Biochemist: The target is homoserine dehydrogenase from Peptoniphilus, possibly just one domain of it. Where does our 70-residue minibinder sit?

Target: MRIGIIGYGNVGKAFVKLLKIKNKYLETLGINPILTYVLDSKGGIYNSNGIDFDNVIISESLKSNELYDKKINFDFLMSNKDIDVLME

Starting binder: DDEGRITVKSPEKLPPVREILRVFKDDFDILGFTYKIVDDDDDGNPSFVIEVNDDVDAEKIEEALEKLEQ

A model of the two together, with the target as the first chain:
Amino acid sequence: MRIGIIGYGNVGKAFVKLLKIKNKYLETLGINPILTYVLDSKGGIYNSNGIDFDNVIISESLKSNELYDKKINFDFLMSNKDIDVLME
Amino acid sequence: DDEGRITVKSPEKLPPVREILRVFKDDFDILGFTYKIVDDDDDGNPSFVIEVNDDVDAEKIEEALEKLEQ
């Protein structure tokens, strides 16, 4: 299950943390969620194999992350796809 | 800005999304979040809206998340 997070505010951050915390339990239910996108208003992070939860969680802001790229925006997501579930 | 909307692009992913939200329900209660199902009937696929309760701010959310990680 490929999840894209659009807007990394309070709800987005909490959702990513819960996906990490519950990841092993979700796996026992046959659910293997991965983050393919985490975007803010100007850019984001993309990985077709899944973004490392801890790498995103420890970032104070998304734009300070080493993997942040202004070309990874919502238009890129819409054309590239690679997503099953969108959280805005 | 204290709201999230989950849109399921692939209809076959709707049951596992419902399950994730069911698993997160108690954690949402601790965080001060409420979620609801909204019928988005262009394709008949529901959306899920996550709201932050009125008396909850970013600092309270961070504190609650730290407790959950223990």

Structural biologist: On a largely hydrophobic helical surface, target V11 to L29, and the neighboring strand around D84 to E88. Structures and binding changes alike come from a model's prediction for each variant, not from measurement.

Biochemist: Each step alters the parent, the best binder so far. What about G4->L, K13->F and P16->E?

Structural biologist: G4, on the binder's first strand, grazes target V11, M87 and E88. In its first helix, K13 meets target D84, and P16 meets M1 and I31. The variant is predicted to bind better and becomes the parent. L4 packs against target V11, F15, M87 and E88, F13 adds M1, and E16 keeps I31. Extra hydrophobic burial probably helps, though no replacement is isolated.

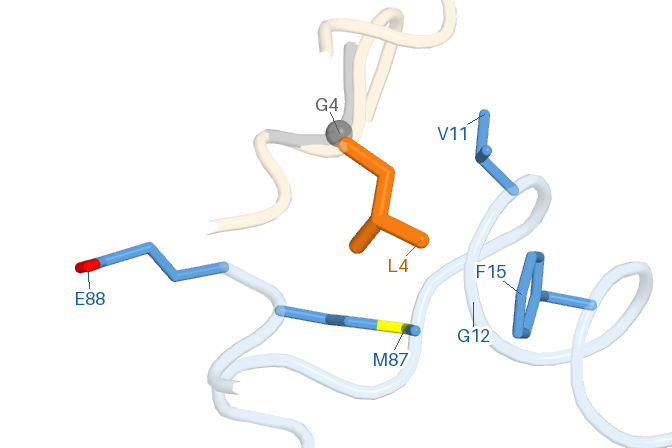
G4->L beside target V11, F15, M87 and E88, with the old side chain gray, the new orange and target residues blue. Only one of the repeated predictions is pictured each time, with dashes for its possible hydrogen bonds; the text goes by what most predictions agree on, which may be fewer bonds.

Biochemist: And D2->V, K9->M, F33->V and I50->F?

Structural biologist: D2 brushes target V11, and loop residue K9 lies against D84 and L86. On the binder's strands, F33 covers target V11 and A14, and I50 covers V11 and F15. The prediction is a large loss. M9 keeps the backbone bond to target D84, but positions 2, 33 and 50 detach, probably uncovering the patch around V11.

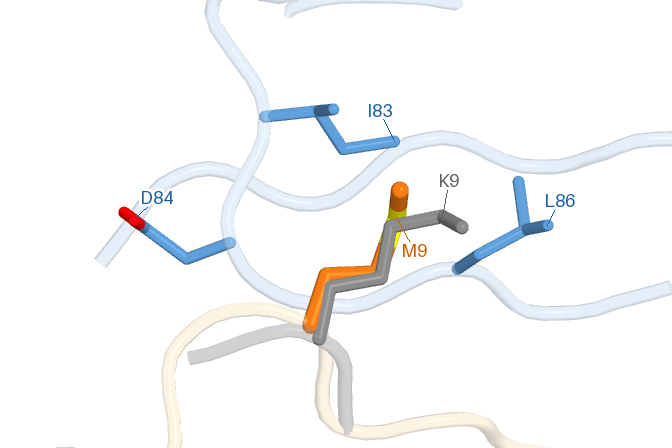
K9->M near target I83, D84 and L86.

Biochemist: How do L4->V and E69->N fare?

Structural biologist: L4 spans those four target residues, while E69, in the second helix, touches I21 and forms a salt bridge with K17. The pair is computed to be unfavorable. V4 misses target F15 and E88, and neutral N69 loses the bridge; either could matter.

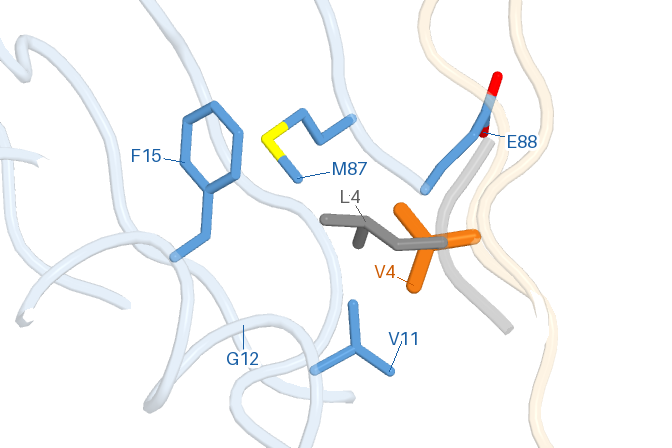
L4->V with target V11, F15, M87 and E88.

Biochemist: S10->A with V52->L?

Structural biologist: Binder S10 hydrogen-bonds to target D84 through both backbone and side chain; V52 skims V11. This comes out behind in the prediction. L52 adds nothing, and A10 retains only the backbone bond, so the missing hydroxyl is a likely cause.

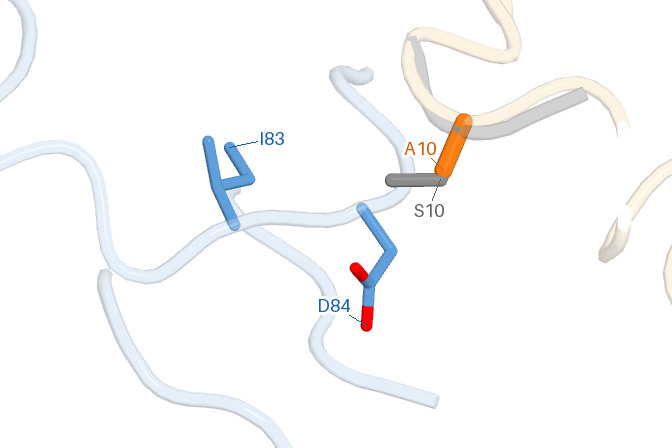
S10->A beside target I83 and D84.

Biochemist: What of S10->T, R22->K, L31->D and V52->A?

Structural biologist: Besides those contacts of S10 and V52, R22 lightly touches target Y25 and L29, and L31 grazes A14 and L18. Predicted binding is far worse. T10 preserves both hydrogen bonds, but the other three lose contact. Aspartate beside a hydrophobic surface may be costly.

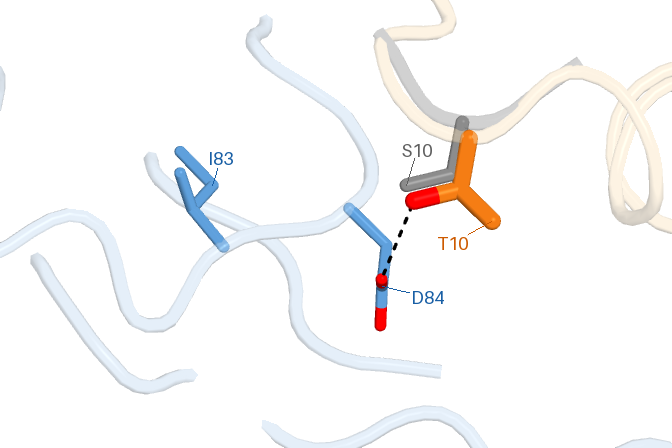
S10->T next to target I83 and D84.

Biochemist: Next, E19->L, I20->V, I50->V and V52->I?

Structural biologist: In the first helix, E19 rests on target L29 and I31, and I20 on L26 and I31; I50 and V52 face V11. The result is a predicted loss. L19 and V20 keep the same partners and I52 settles against target V11, while V50 loses F15. These contacts leave the cause uncertain.

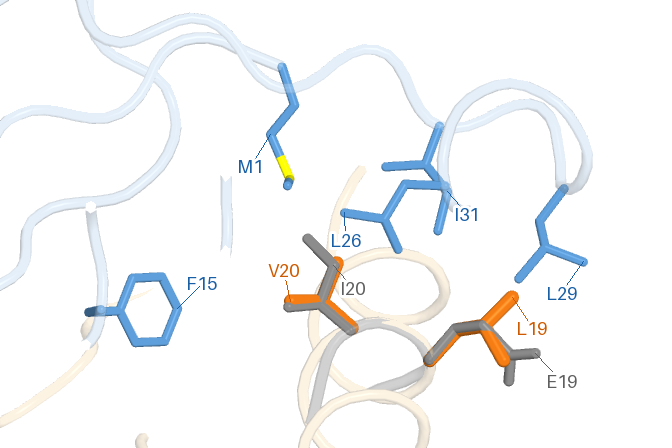
I20->V and E19->L with target L26, L29 and I31.

Biochemist: And D2->E, S10->N, A64->T and L68->I?

Structural biologist: D2 skims target V11 and S10 bonds to D84. In the second helix, A64 has no lasting contact, and L68 just reaches target L18 and I21. The combination comes out ahead in the prediction and is carried forward. Binder N10 keeps both bonds, E2 and T64 add little, and I68 packs on target L18 and I21, with binder L65 also reaching L18. That snugger fit may explain it.

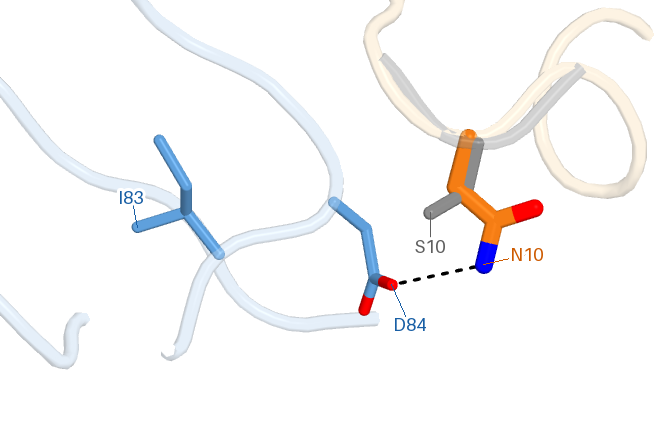
S10->N alongside target I83 and D84.

Biochemist: F13->D and L31->I?

Structural biologist: F13 lies over target M1 and D84, while L31 grazes L18. The variant is predicted to bind worse. I31 on the binder changes little, but D13 puts a negative charge near target D84, and binder N10 loses both hydrogen bonds there. Repulsion is the likely reason.

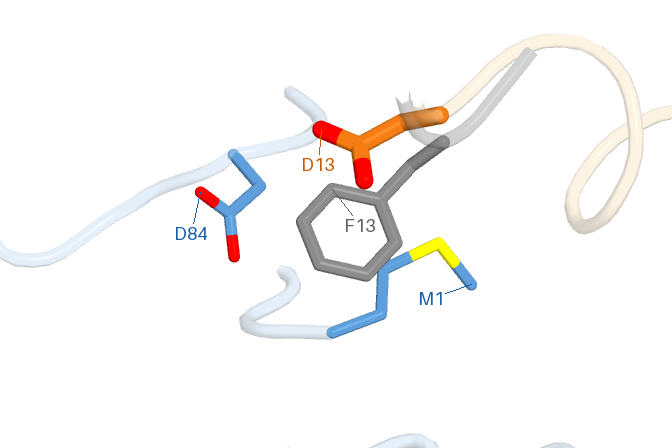
F13->D near target M1 and D84.

Biochemist: What about F13->R, E16->Q and F24->W?

Structural biologist: F13 covers target M1 and D84, E16 touches I31, and F24 nestles among F15, L18, L19 and K22. The set is computed to be strongly unfavorable. R13 forms a salt bridge with target D84, Q16 adds M1, and W24 trades K22 for M87. Binder V17 and I50 each lose a contact, so tryptophan's bulk may disturb the fit.

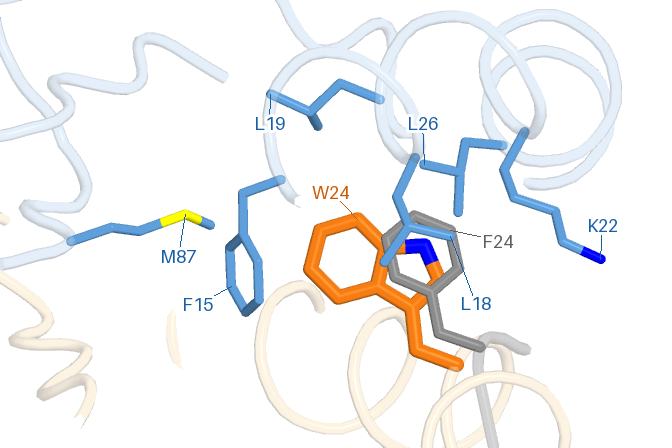
F24->W among target F15, L18, L19, K22 and M87.

Biochemist: E16->A, I20->Q, F33->W and I50->L?

Structural biologist: E16 and I20 share target I31, with I20 also on L26; F33 and I50 share V11. These fall far behind in the prediction. W33 keeps its partners, but A16 and Q20 stop packing on target I31, and L50 detaches. Hydrophobic packing probably suffers at both ends of the site.

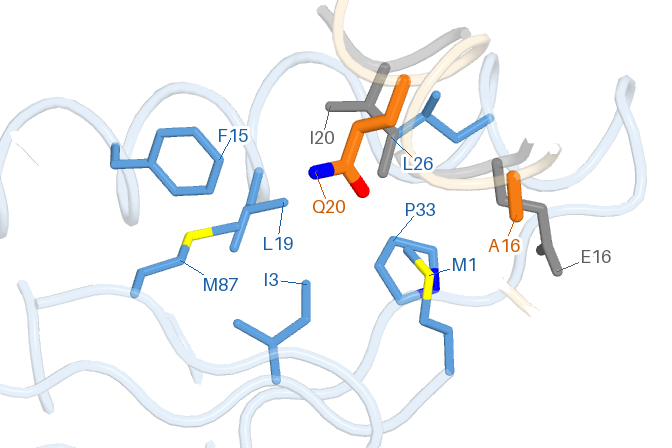
I20->Q and E16->A with target M1, F15, L19 and L26.

Biochemist: And I37->A with I50->V?

Structural biologist: I37, on the second strand, makes no steady target contact; I50 touches V11 and F15. Predicted binding is about the same, so the parent stays. V50 gives up target F15, which binder I6 picks up, perhaps compensating. This suggests the earlier loss with V50 involved its companion replacements.

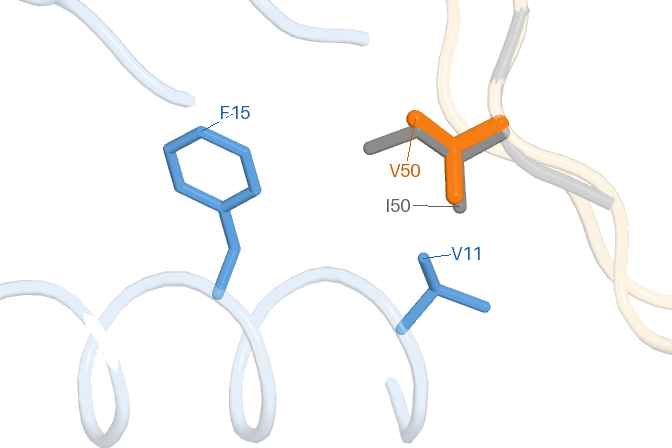
I50->V beside target V11 and F15.

Biochemist: How about F24->K and I68->V?

Structural biologist: F24 occupies the hollow by target F15, L18 and L19, and I68 lies on L18 and I21. A large predicted loss follows. Neither new residue holds contact, the binder shifts, and its N10 loses the bonds to target D84. Burying lysine's charge in that hollow is probably too costly, though shortening residue 68 may contribute.

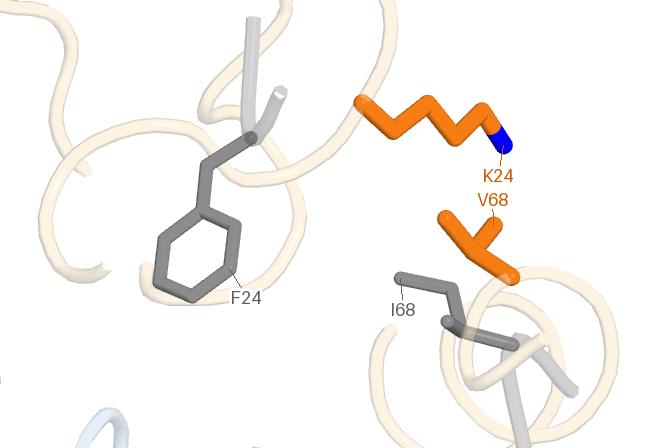
F24->K and I68->V, with the old binder overlaid on the new pose and no target residue near enough to draw.

Biochemist: E3->Q and K9->L?

Structural biologist: E3 brushes target V11; K9 packs against I83 and L86 and makes a backbone bond to D84. The prediction is essentially unchanged, and neither is kept. Q3 stays peripheral, and L9 preserves those contacts while adding packing on target D84, so lysine's charge seems dispensable.

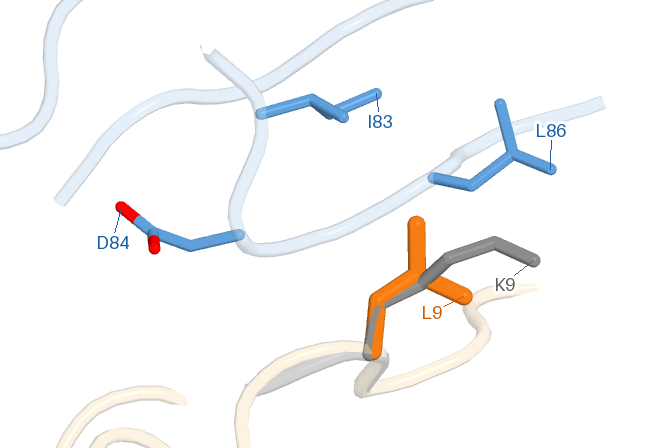
K9->L with target I83, D84 and L86.

Biochemist: What about K9->F and I61->L?

Structural biologist: K9 sits as before, and I61, in the second helix, skims target N10 and A14. This pair is predicted to bind much worse. L61 packs on target N10 and F9 keeps the backbone bond, but the side chain of binder N10 leaves target D84. The ring may crowd that loop, although L61 cannot be excluded.

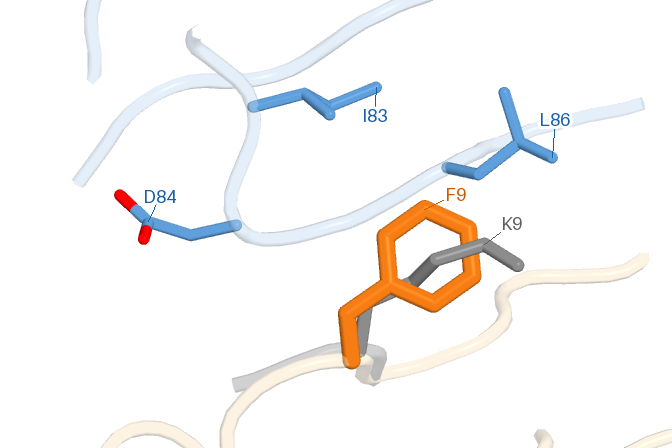
K9->F against target I83, D84 and L86.

Biochemist: And D1->S with E3->Q?

Structural biologist: D1 grazes target G9, N10 and V11, and E3 grazes V11. This is computed to be favorable, giving a new parent. S1 makes no steady contact and Q3 only brushes target E88, but binder E2 now hydrogen-bonds to target N10's backbone and side chain. Removing its acidic neighbors may let E2 settle there.

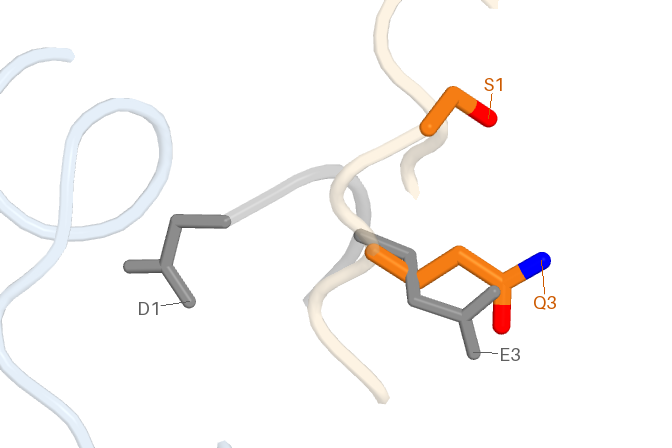
D1->S and E3->Q, with the old binder superposed on the new pose and no target residue close enough to show.

Biochemist: I6->V and F13->R?

Structural biologist: I6 touches target M87, and F13 touches M1 and D84. They come out level in the prediction, so the parent stands. Both keep their partners, and R13 bridges to target D84, perhaps offsetting binder V17's lost contact with V85. Arginine therefore seems unlikely to explain the earlier large loss by itself.

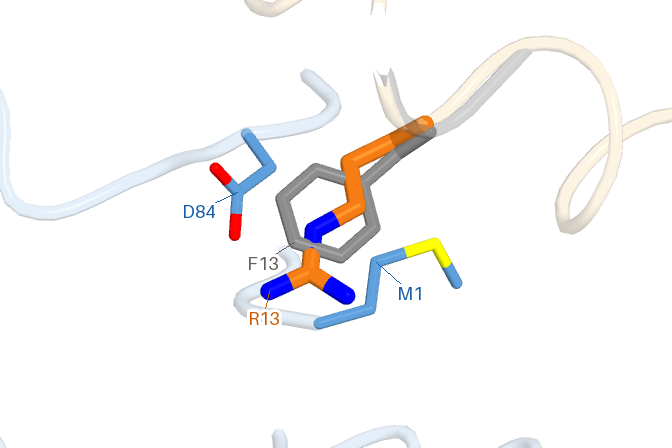
F13->R beside target M1 and D84.

Biochemist: Which design is best overall?

Structural biologist: The one carrying G4->L, K13->F, P16->E, D2->E, S10->N, A64->T, L68->I, D1->S and E3->Q. It has a confidently modelled interface and is predicted to bind far better than the start.

Final binder: SEQLRITVKNPEFLPEVREILRVFKDDFDILGFTYKIVDDDDDGNPSFVIEVNDDVDAEKIEETLEKIEQ

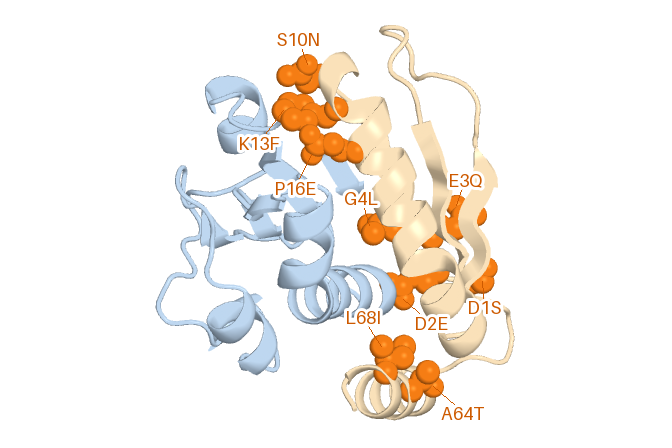
The whole final complex, target pale blue and binder pale orange, with side chains that differ from the start as orange spheres.

Biochemist: So what does this target want?

Structural biologist: The predictions favor backbone pairing of binder residues 5 to 10 with target D84 to E88, plus a hydrogen-bonding side chain at 10. They favor well-fitted hydrophobic residues: F24 by target F15, L18 and L19, I20 by L26 and I31, L4, F33 and isoleucine or valine at 50 over V11, and L65 and I68 by L18. Position 13 accepts phenylalanine or arginine. At the rim, binder E2, D27 and E69 meet target N10, K22 and K17.

They disfavor an acid beside target D84, charged or polar residues on the hydrophobic surface, and extra bulk at binder positions 9, 24 and 50. Since the replacements come in groups, each preference remains an inference.